Side-chain swaps in a nanobody against an EthD family reductase

The target is an EthD family reductase from the Bacteroidota/Chlorobiota group.

Target sequence: MVKLVAMYKTPSDIEMFEKHYFEKHMPLVDVIPGLIKSEVSKLKVLPGTESEYYMMTEMYYEDMDAFNAAMGSPEGKASARDLANFAKNRVDFFLGKVK

Starting nanobody, numbered sequentially along the chain: QVQLVESGGGSVQAGGSLRLSCAASGSISDISRYGWFRQAPGKEREGVAALNVDLEQTYYANSVKGRFTVSLDNAKNTVYLQMNSLKPEDTALYYCAASRNWFGGLLEPEEADYWGQGTQVTVSA

Computed backbone of the complex, before any changes:
């Protein structure tokens, strides 16, 4: 099992970010072929420390073949293109292998 | 279904500039990333610049940062590589490549779904 991790940096307008994310972005993610599940977490930093990250999304796929098919699909591309509307230059991506 | 044709290669002296072009045709709406690769004699093909159309971001190898700029003209479906402050070490056959996968920055050769035939760049001391 593999997962795509999106780490969103603190937005300048949290209300606008969350409205777009849940009303427009997540519907685009939900239709990506091969997506097993997605989990959205608002992040709280360890007290006494700093982080630029505000929210994390974990998107699960069965294997690398399913993941690559999803990233090449029209739906996967549409979700990526939508990032510019609310998180341009404010998101970091990771591919995780679930052990 | 995608064809990539490079042009603009040639010979320049060190410190000079060149602009390479990569004309894309066919099913180009499927392309998520364009990349420029180069291969010097006796060396492996290496990615030097990429443009992610879906993320609207550009990426550069450390060896060319600040000297090379990748861009896209949507009206002409043409990707450019502006190469400034050229060095003899930049001498290579330059290839345009494209990938349908949006997940990534610089392309690895294995990620390229389409390749051009290449254009030679020669930088003399």
């Amino acid at each position: 099992m593999v997962k795509l991790v999106a780490m969103y940096k603190t937005p300048s307008d949290i209300e606008m970010f969350e409205k777009h994310y849940f009303e427009k972005h997540m519907p685009l993610v939900d239709v990506i072929p091969g997506l097993i599940k997605s989990e959205v977490s608002k992040l709280k930093v360890l007290p006494g420390t700093e982080s630029e990250y505000y929210m994390m999304t974990e998107m699960y796929y069965e294997d690398m073949d399913a993941f690559n098919a999803a990233m090449g699909s029209p739906e996967g591309k549409a979700s990526a293109r939508d990032l510019a509307n609310f998180a341009k230059n404010r998101v970091d991506f990771f591919l995780g292998k679930v052990k | 279904q995608v064809q990539l044709v490079e042009s603009g290669g040639g010979s320049v002296q060190a410190g000079g500039s060149l602009r390479l072009s990569c004309a894309a045709s066919g099913s180009i709406s499927d392309i998520s990333r364009y990349g420029w690769f180069r291969q010097a004699p006796g060396k492996e093909r290496e990615g030097v610049a990429a443009l992610n159309v879906d993320l609207e971001q550009t990426y550069y190898a450390n060896s060319v940062k600040g000297r090379f700029t990748v861009s896209l003209d949507n009206a002409k479906n043409t990707v450019y590589l502006q190469m400034n402050s050229l060095k003899p070490e930049d001498t290579a056959l330059y290839y345009c490549a494209a990938s349908r996968n949006w997940f990534g920055g610089l392309l690895e050769p294995e990620e390229a779904d389409y390749w051009g035939q290449g254009t030679q760049v020669t930088v003399s001391a």

All structures and binding effects here are computed rather than measured, and may be mistaken.

Design 1. Against the starting binder, the Ser32 to Asn variant wins on predicted affinity. In CDR1, serine only grazes target Lys77, whereas the longer asparagine hydrogen-bonds to the backbone of target Asn68 in a helix. Binder Asp54 gains a salt bridge to target Lys77, and binder Leu55 settles against target Phe93. Polar links from binder Asp30, Glu56 and Gln57 are lost, so the benefit may reflect the whole rearrangement. This design becomes the running best.

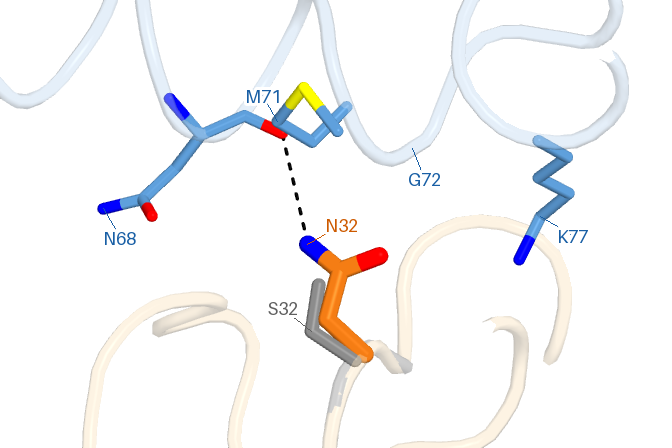
Ser32 to Asn near target Asn68, Met71, Gly72 and Lys77, with the old binder laid onto the new pose (old side chain gray, new orange, target residues blue). The close-ups each come from a single predicted structure, whose polar contacts are dashed; some don't hold up in repeat predictions, and the text doesn't count them.

Design 2. With Ile31 to Met in place, the binder is predicted to outbind the running best. Both hydrophobic side chains merely brush target Lys77 from CDR1, so the contacts do not explain the gain. The swap is kept.

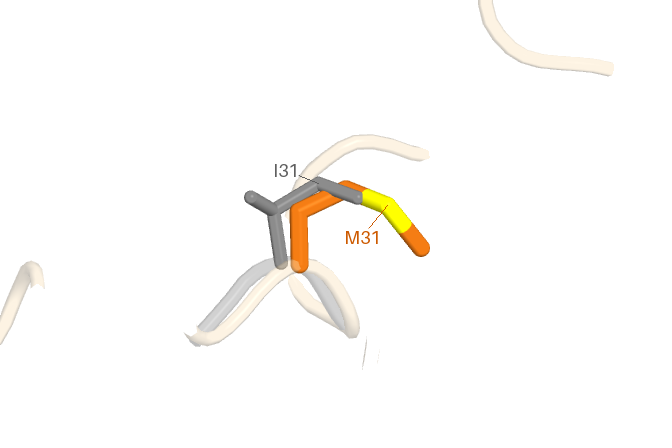
Ile31 to Met, with no target residue near enough to draw.

Design 3. On swapping Asp54 to Trp, predicted binding falls sharply. The CDR2 aspartate packs against target Lys77 and Arg81 and forms salt bridges with both, while the variant cannot be placed reliably. A bulky neutral ring probably suits this positive helical patch poorly. Asp54 stays.

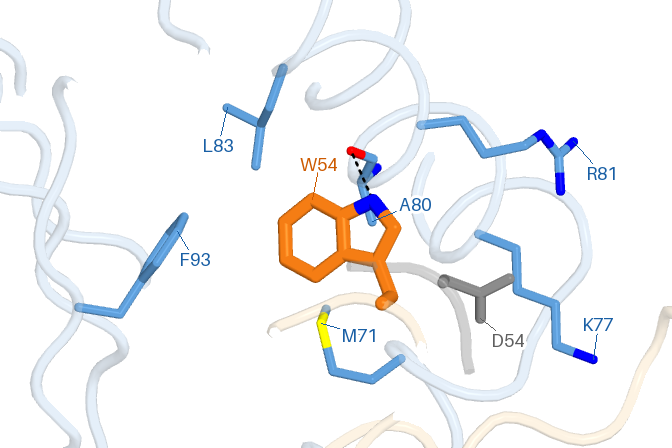
Asp54 to Trp among target Met71, Lys77, Ala80, Arg81, Leu83 and Phe93.

Design 4. The Gln57 to Arg variant is modelled as a stronger binder than the running best. Glutamine has no lasting contact from this CDR2 position. Arginine hydrogen-bonds to the backbone of target Val91 and lies against target Phe93, both strand residues. Its reach and flat, hydrogen-donating tip likely allow both interactions. Arg57 is carried forward.

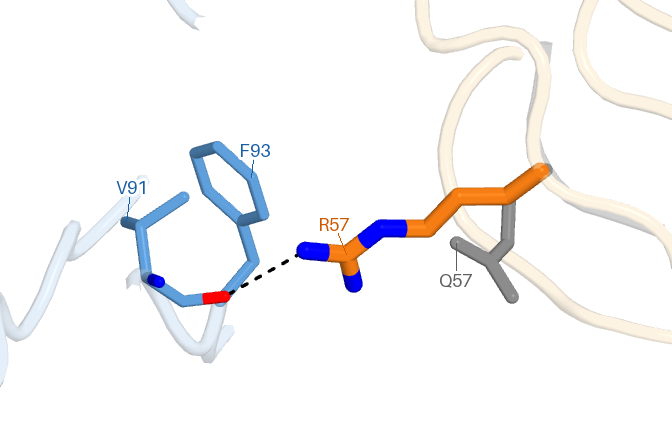
Gln57 to Arg beside target Val91 and Phe93.

Design 5. Asn32 to Asp is predicted to be a strongly affinity-reducing change. Asparagine bonds to the backbone of target Asn68, but the aspartate variant yields no trustworthy pose. The two are similar in shape, which suggests that the site needs the amide's hydrogen-bond donor, disfavors a negative charge, or both. Asn32 stays.

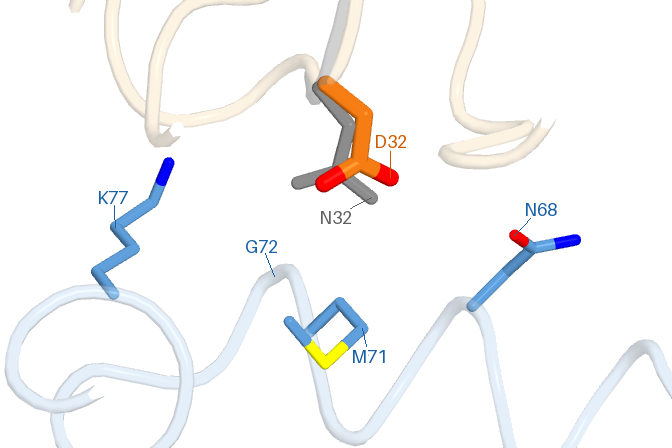
Asn32 to Asp near target Asn68, Met71, Gly72 and Lys77, with the variant laid onto the earlier pose.

Design 6. Bearing the Glu108 to Ser swap, the binder is expected to hold the target with about the same strength. Neither residue makes steady contact from this part of CDR3, which is probably why removing the charge matters little. The swap is not adopted.

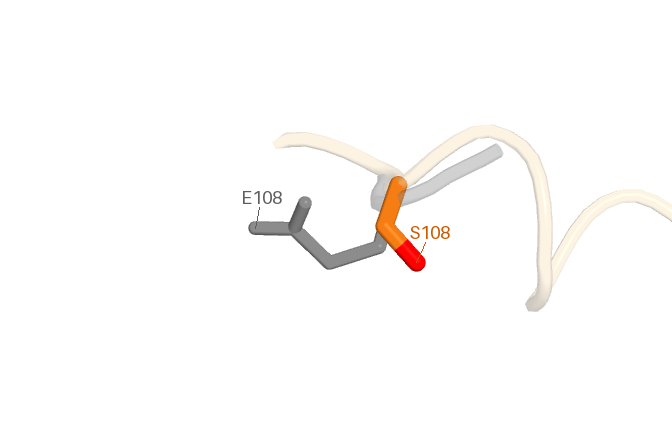
Glu108 to Ser, with no target residue within drawing range.

Design 7. Against the running best, the Asn101 to Arg variant roughly ties on predicted affinity. The CDR3 asparagine hydrogen-bonds to target Asn68, which arginine only skims. Meanwhile, the backbone of binder Met31 gains a hydrogen bond to target Lys77. The changes may offset each other, or the original bond may be worth little. Asn101 is retained.

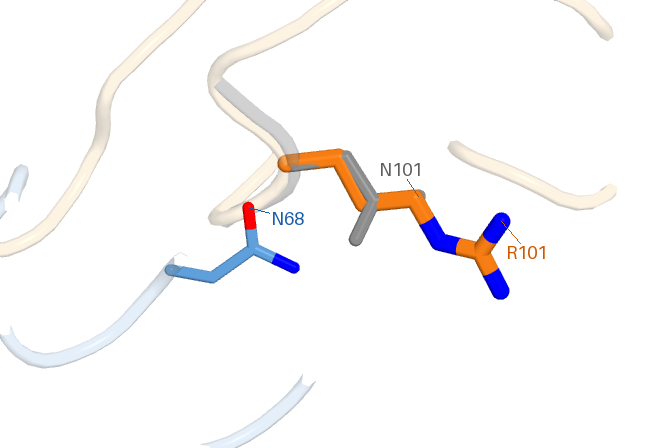
Asn101 to Arg beside target Asn68.

Design 8. With Phe103 to Leu in place, the binder is predicted to fall far short of the running best. The CDR3 phenylalanine rests on target strand residues Leu4, Phe93, Phe94 and Leu95. Leucine keeps only Phe94 and Leu95, and seems too small to span this hydrophobic surface. Phe103 stays.

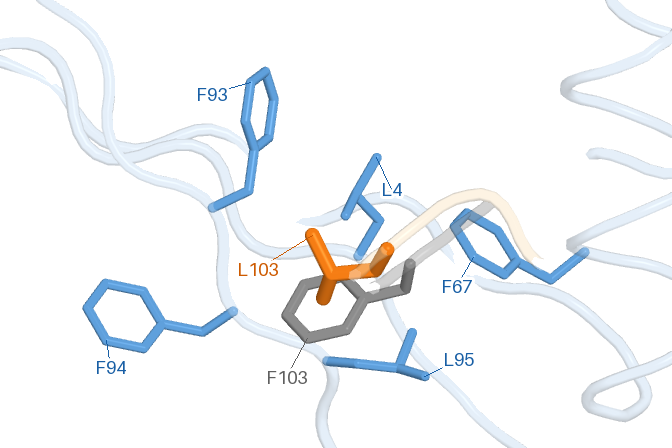
Phe103 to Leu among target Leu4, Phe67, Phe93, Phe94 and Leu95.

Design 9. On swapping Asn32 to Gly, computed binding drops steeply. The bond to the backbone of target Asn68 disappears, glycine only grazes target Lys77, and the pose shifts. Binder Arg57 leaves target Phe93, binder Trp102 leaves target Phe67, and binder Ser29 loses its backbone bond to target Lys77. New packing on target Met71, Gly72 and Ala80 apparently fails to compensate. Taken with the serine and aspartate results, this suggests that the amide helps set the binder's position, and Asn32 remains.

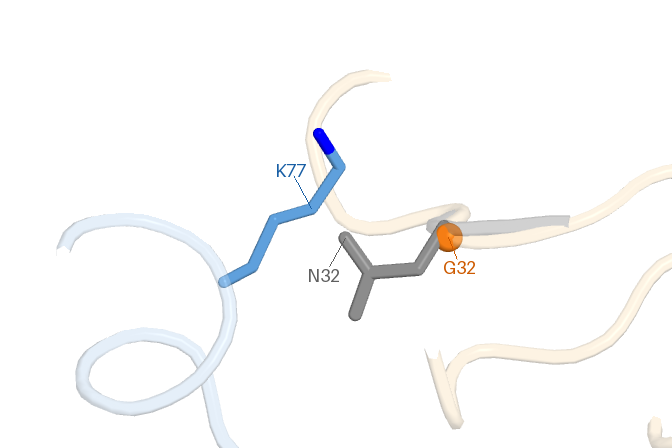
Asn32 to Gly near target Lys77, with the old binder laid onto the new pose.

Design 10. The Leu55 to Phe variant is modelled as a much weaker binder than the running best. Leucine packs against target Phe93 from CDR2, whereas the variant has no dependable pose. The larger, rigid ring may not fit the available space. The swap is dropped.

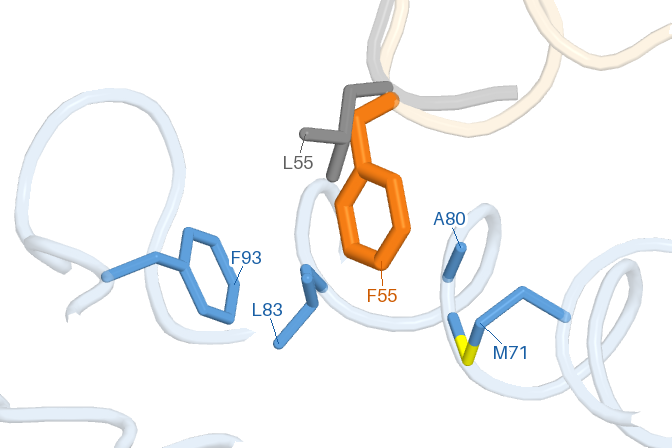
Leu55 to Phe near target Met71, Ala80, Leu83 and Phe93, with the variant laid onto the earlier pose.

Design 11. Leu55 to Val is an affinity-reducing change in the prediction. Valine loses target Phe93 and makes only glancing contact with target Ala80 and Leu83. A backbone bond to target Lys77 also passes from binder Ser29 to Met31. Valine seems too short and phenylalanine too bulky, and Leu55 stays.

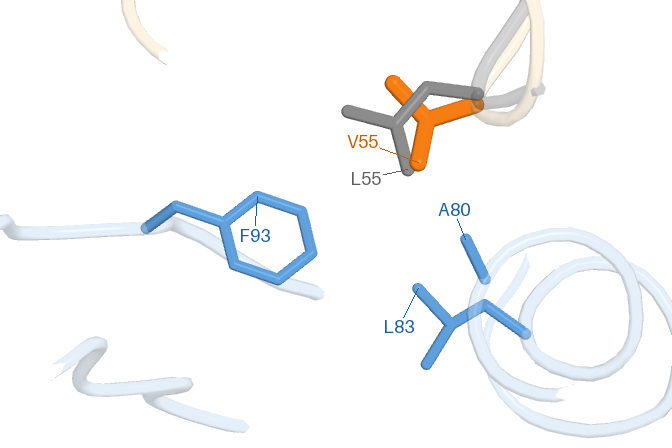
Leu55 to Val beside target Ala80, Leu83 and Phe93.

Design 12. Bearing the Trp102 to Phe swap, the binder is expected to bind far less strongly. The CDR3 tryptophan packs against target Leu4, Phe67, Met71 and Phe93, bridging helix and strands, while its backbone bonds to target Asn68. The variant's placement is uncertain. A single ring probably fills too little of this hydrophobic site, and Trp102 is retained.

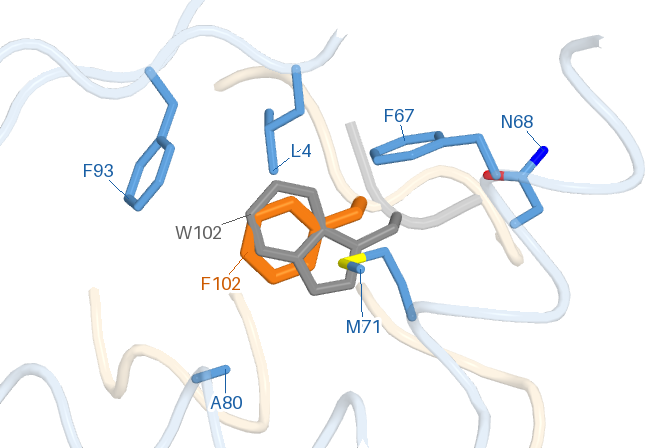
Trp102 to Phe among target Leu4, Phe67, Asn68, Met71, Ala80 and Phe93.

Design 13. Against the running best, the Val53 to Ile variant wins on predicted affinity. Either CDR2 residue only brushes target Lys77. Elsewhere, binder Asn32 gains packing on target Met71, and binder Met31 replaces Ser29 in the backbone bond to target Lys77. The extra methyl group may act indirectly by adjusting the neighboring loop. This design becomes the running best.

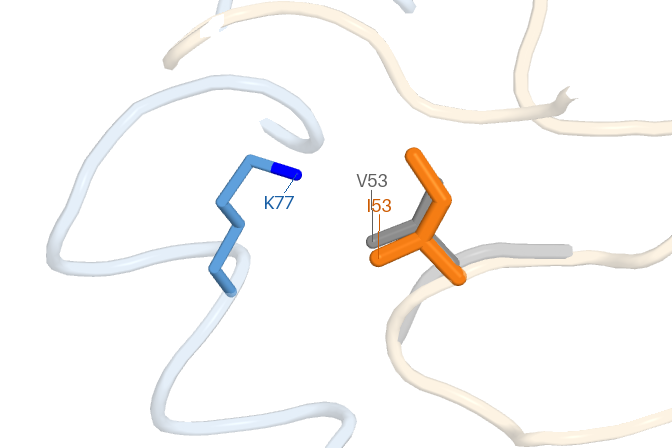
Val53 to Ile near target Lys77.

Design 14. With Arg100 to Lys in place, the binder is predicted to roughly match the running best. The CDR3 arginine lightly touches target Asp65 and Asn68, and lysine only Asn68. The swap preserves the charge at a marginal contact, which likely explains the tie. Arg100 stays.

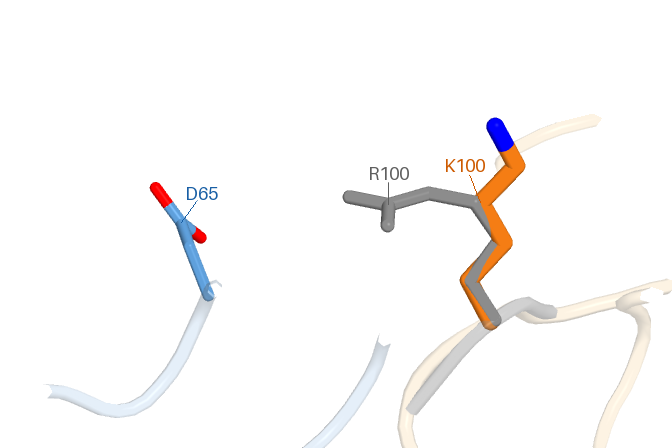
Arg100 to Lys near target Asp65.

Design 15. On swapping Phe103 to Leu, now alongside Ile53, predicted binding goes down sharply. As in design 8, leucine keeps target Phe94 and Leu95 but loses Leu4 and Phe93. Binder Asn32 also loses its packing on target Met71. The larger ring appears necessary in both backgrounds and is retained.

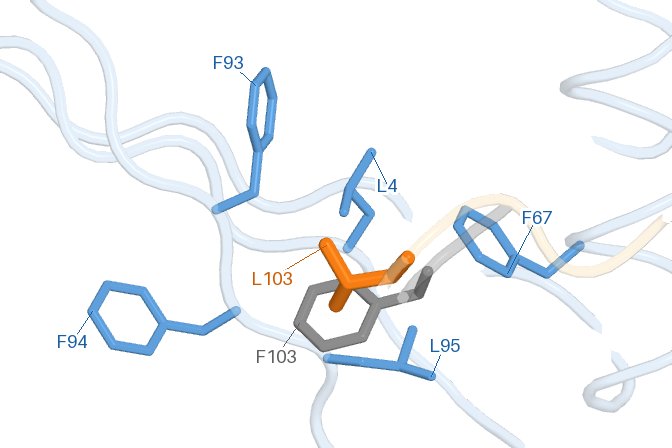
Phe103 to Leu in the Ile53 background, among target Leu4, Phe67, Phe93, Phe94 and Leu95.

Design 16. The Asp30 to Arg variant is little different from the running best in modelled binding. The CDR1 aspartate skims target Gly72 and Lys77, while arginine packs against target Ser73. Tolerance of a charge reversal suggests a peripheral position. The swap is not carried forward.

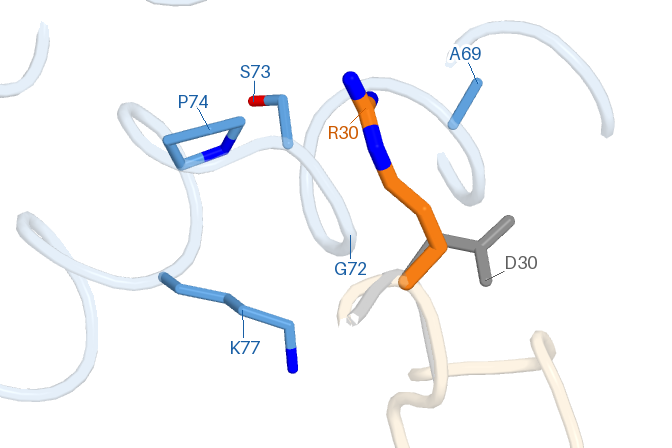
Asp30 to Arg near target Ala69, Gly72, Ser73, Pro74 and Lys77.

Design 17. Trp102 to Met is predicted to be a strongly affinity-reducing change. Tryptophan's packing on target Leu4, Phe67, Met71 and Phe93 gives way to a complex that cannot be modelled with confidence. Like phenylalanine, methionine is hydrophobic but smaller, so the site probably needs the breadth of the indole ring. Trp102 stays.

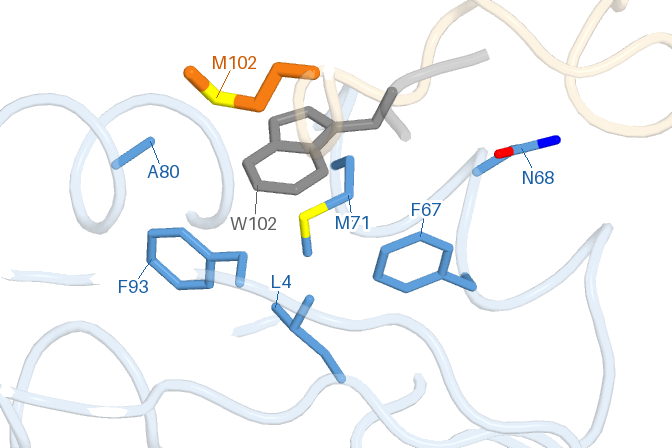
Trp102 to Met among target Leu4, Phe67, Asn68, Met71, Ala80 and Phe93.

The best overall is design 13, which combines Ser32 to Asn, Ile31 to Met, Gln57 to Arg and Val53 to Ile. It is predicted to bind far better than the starting nanobody, and its interface is modelled with confidence.

Final sequence: QVQLVESGGGSVQAGGSLRLSCAASGSISDMNRYGWFRQAPGKEREGVAALNIDLERTYYANSVKGRFTVSLDNAKNTVYLQMNSLKPEDTALYYCAASRNWFGGLLEPEEADYWGQGTQVTVSA

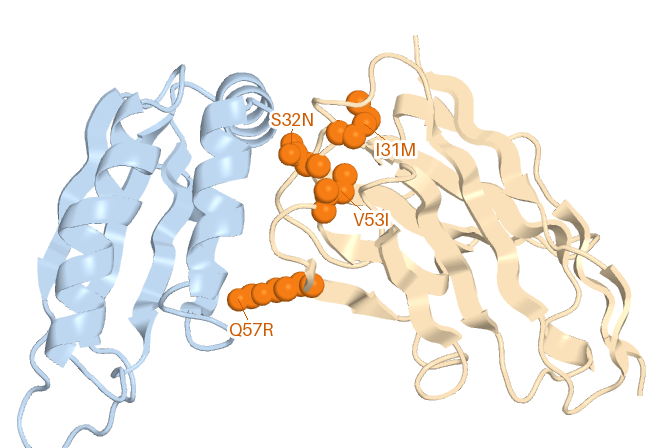
The final complex, with the target pale blue, the binder pale orange and the side chains that differ from the start as orange spheres.

The predictions favor a binder that covers the target's hydrophobic surface around Leu4 and Phe93 with large aromatics: Trp102 reaching target Phe67 and Met71, and Phe103 reaching target Phe94 and Leu95. A mid-sized aliphatic residue, binder Leu55, also rests on target Phe93.

Around this core, they favor a neutral amide at binder position 32 for the backbone of target Asn68 and Gly72, an acid at 54 for target Lys77 and Arg81, and arginine at 57 for the backbone of target Val91 and the ring of Phe93. Binder Met31 and Ile53 help for less clear reasons, while positions 30, 100, 101 and 108 tolerate the swaps tried. The changes to avoid, on these predictions, are smaller side chains at 102 or 103, valine or phenylalanine at 55, aspartate or glycine at 32, and a bulky neutral ring at 54.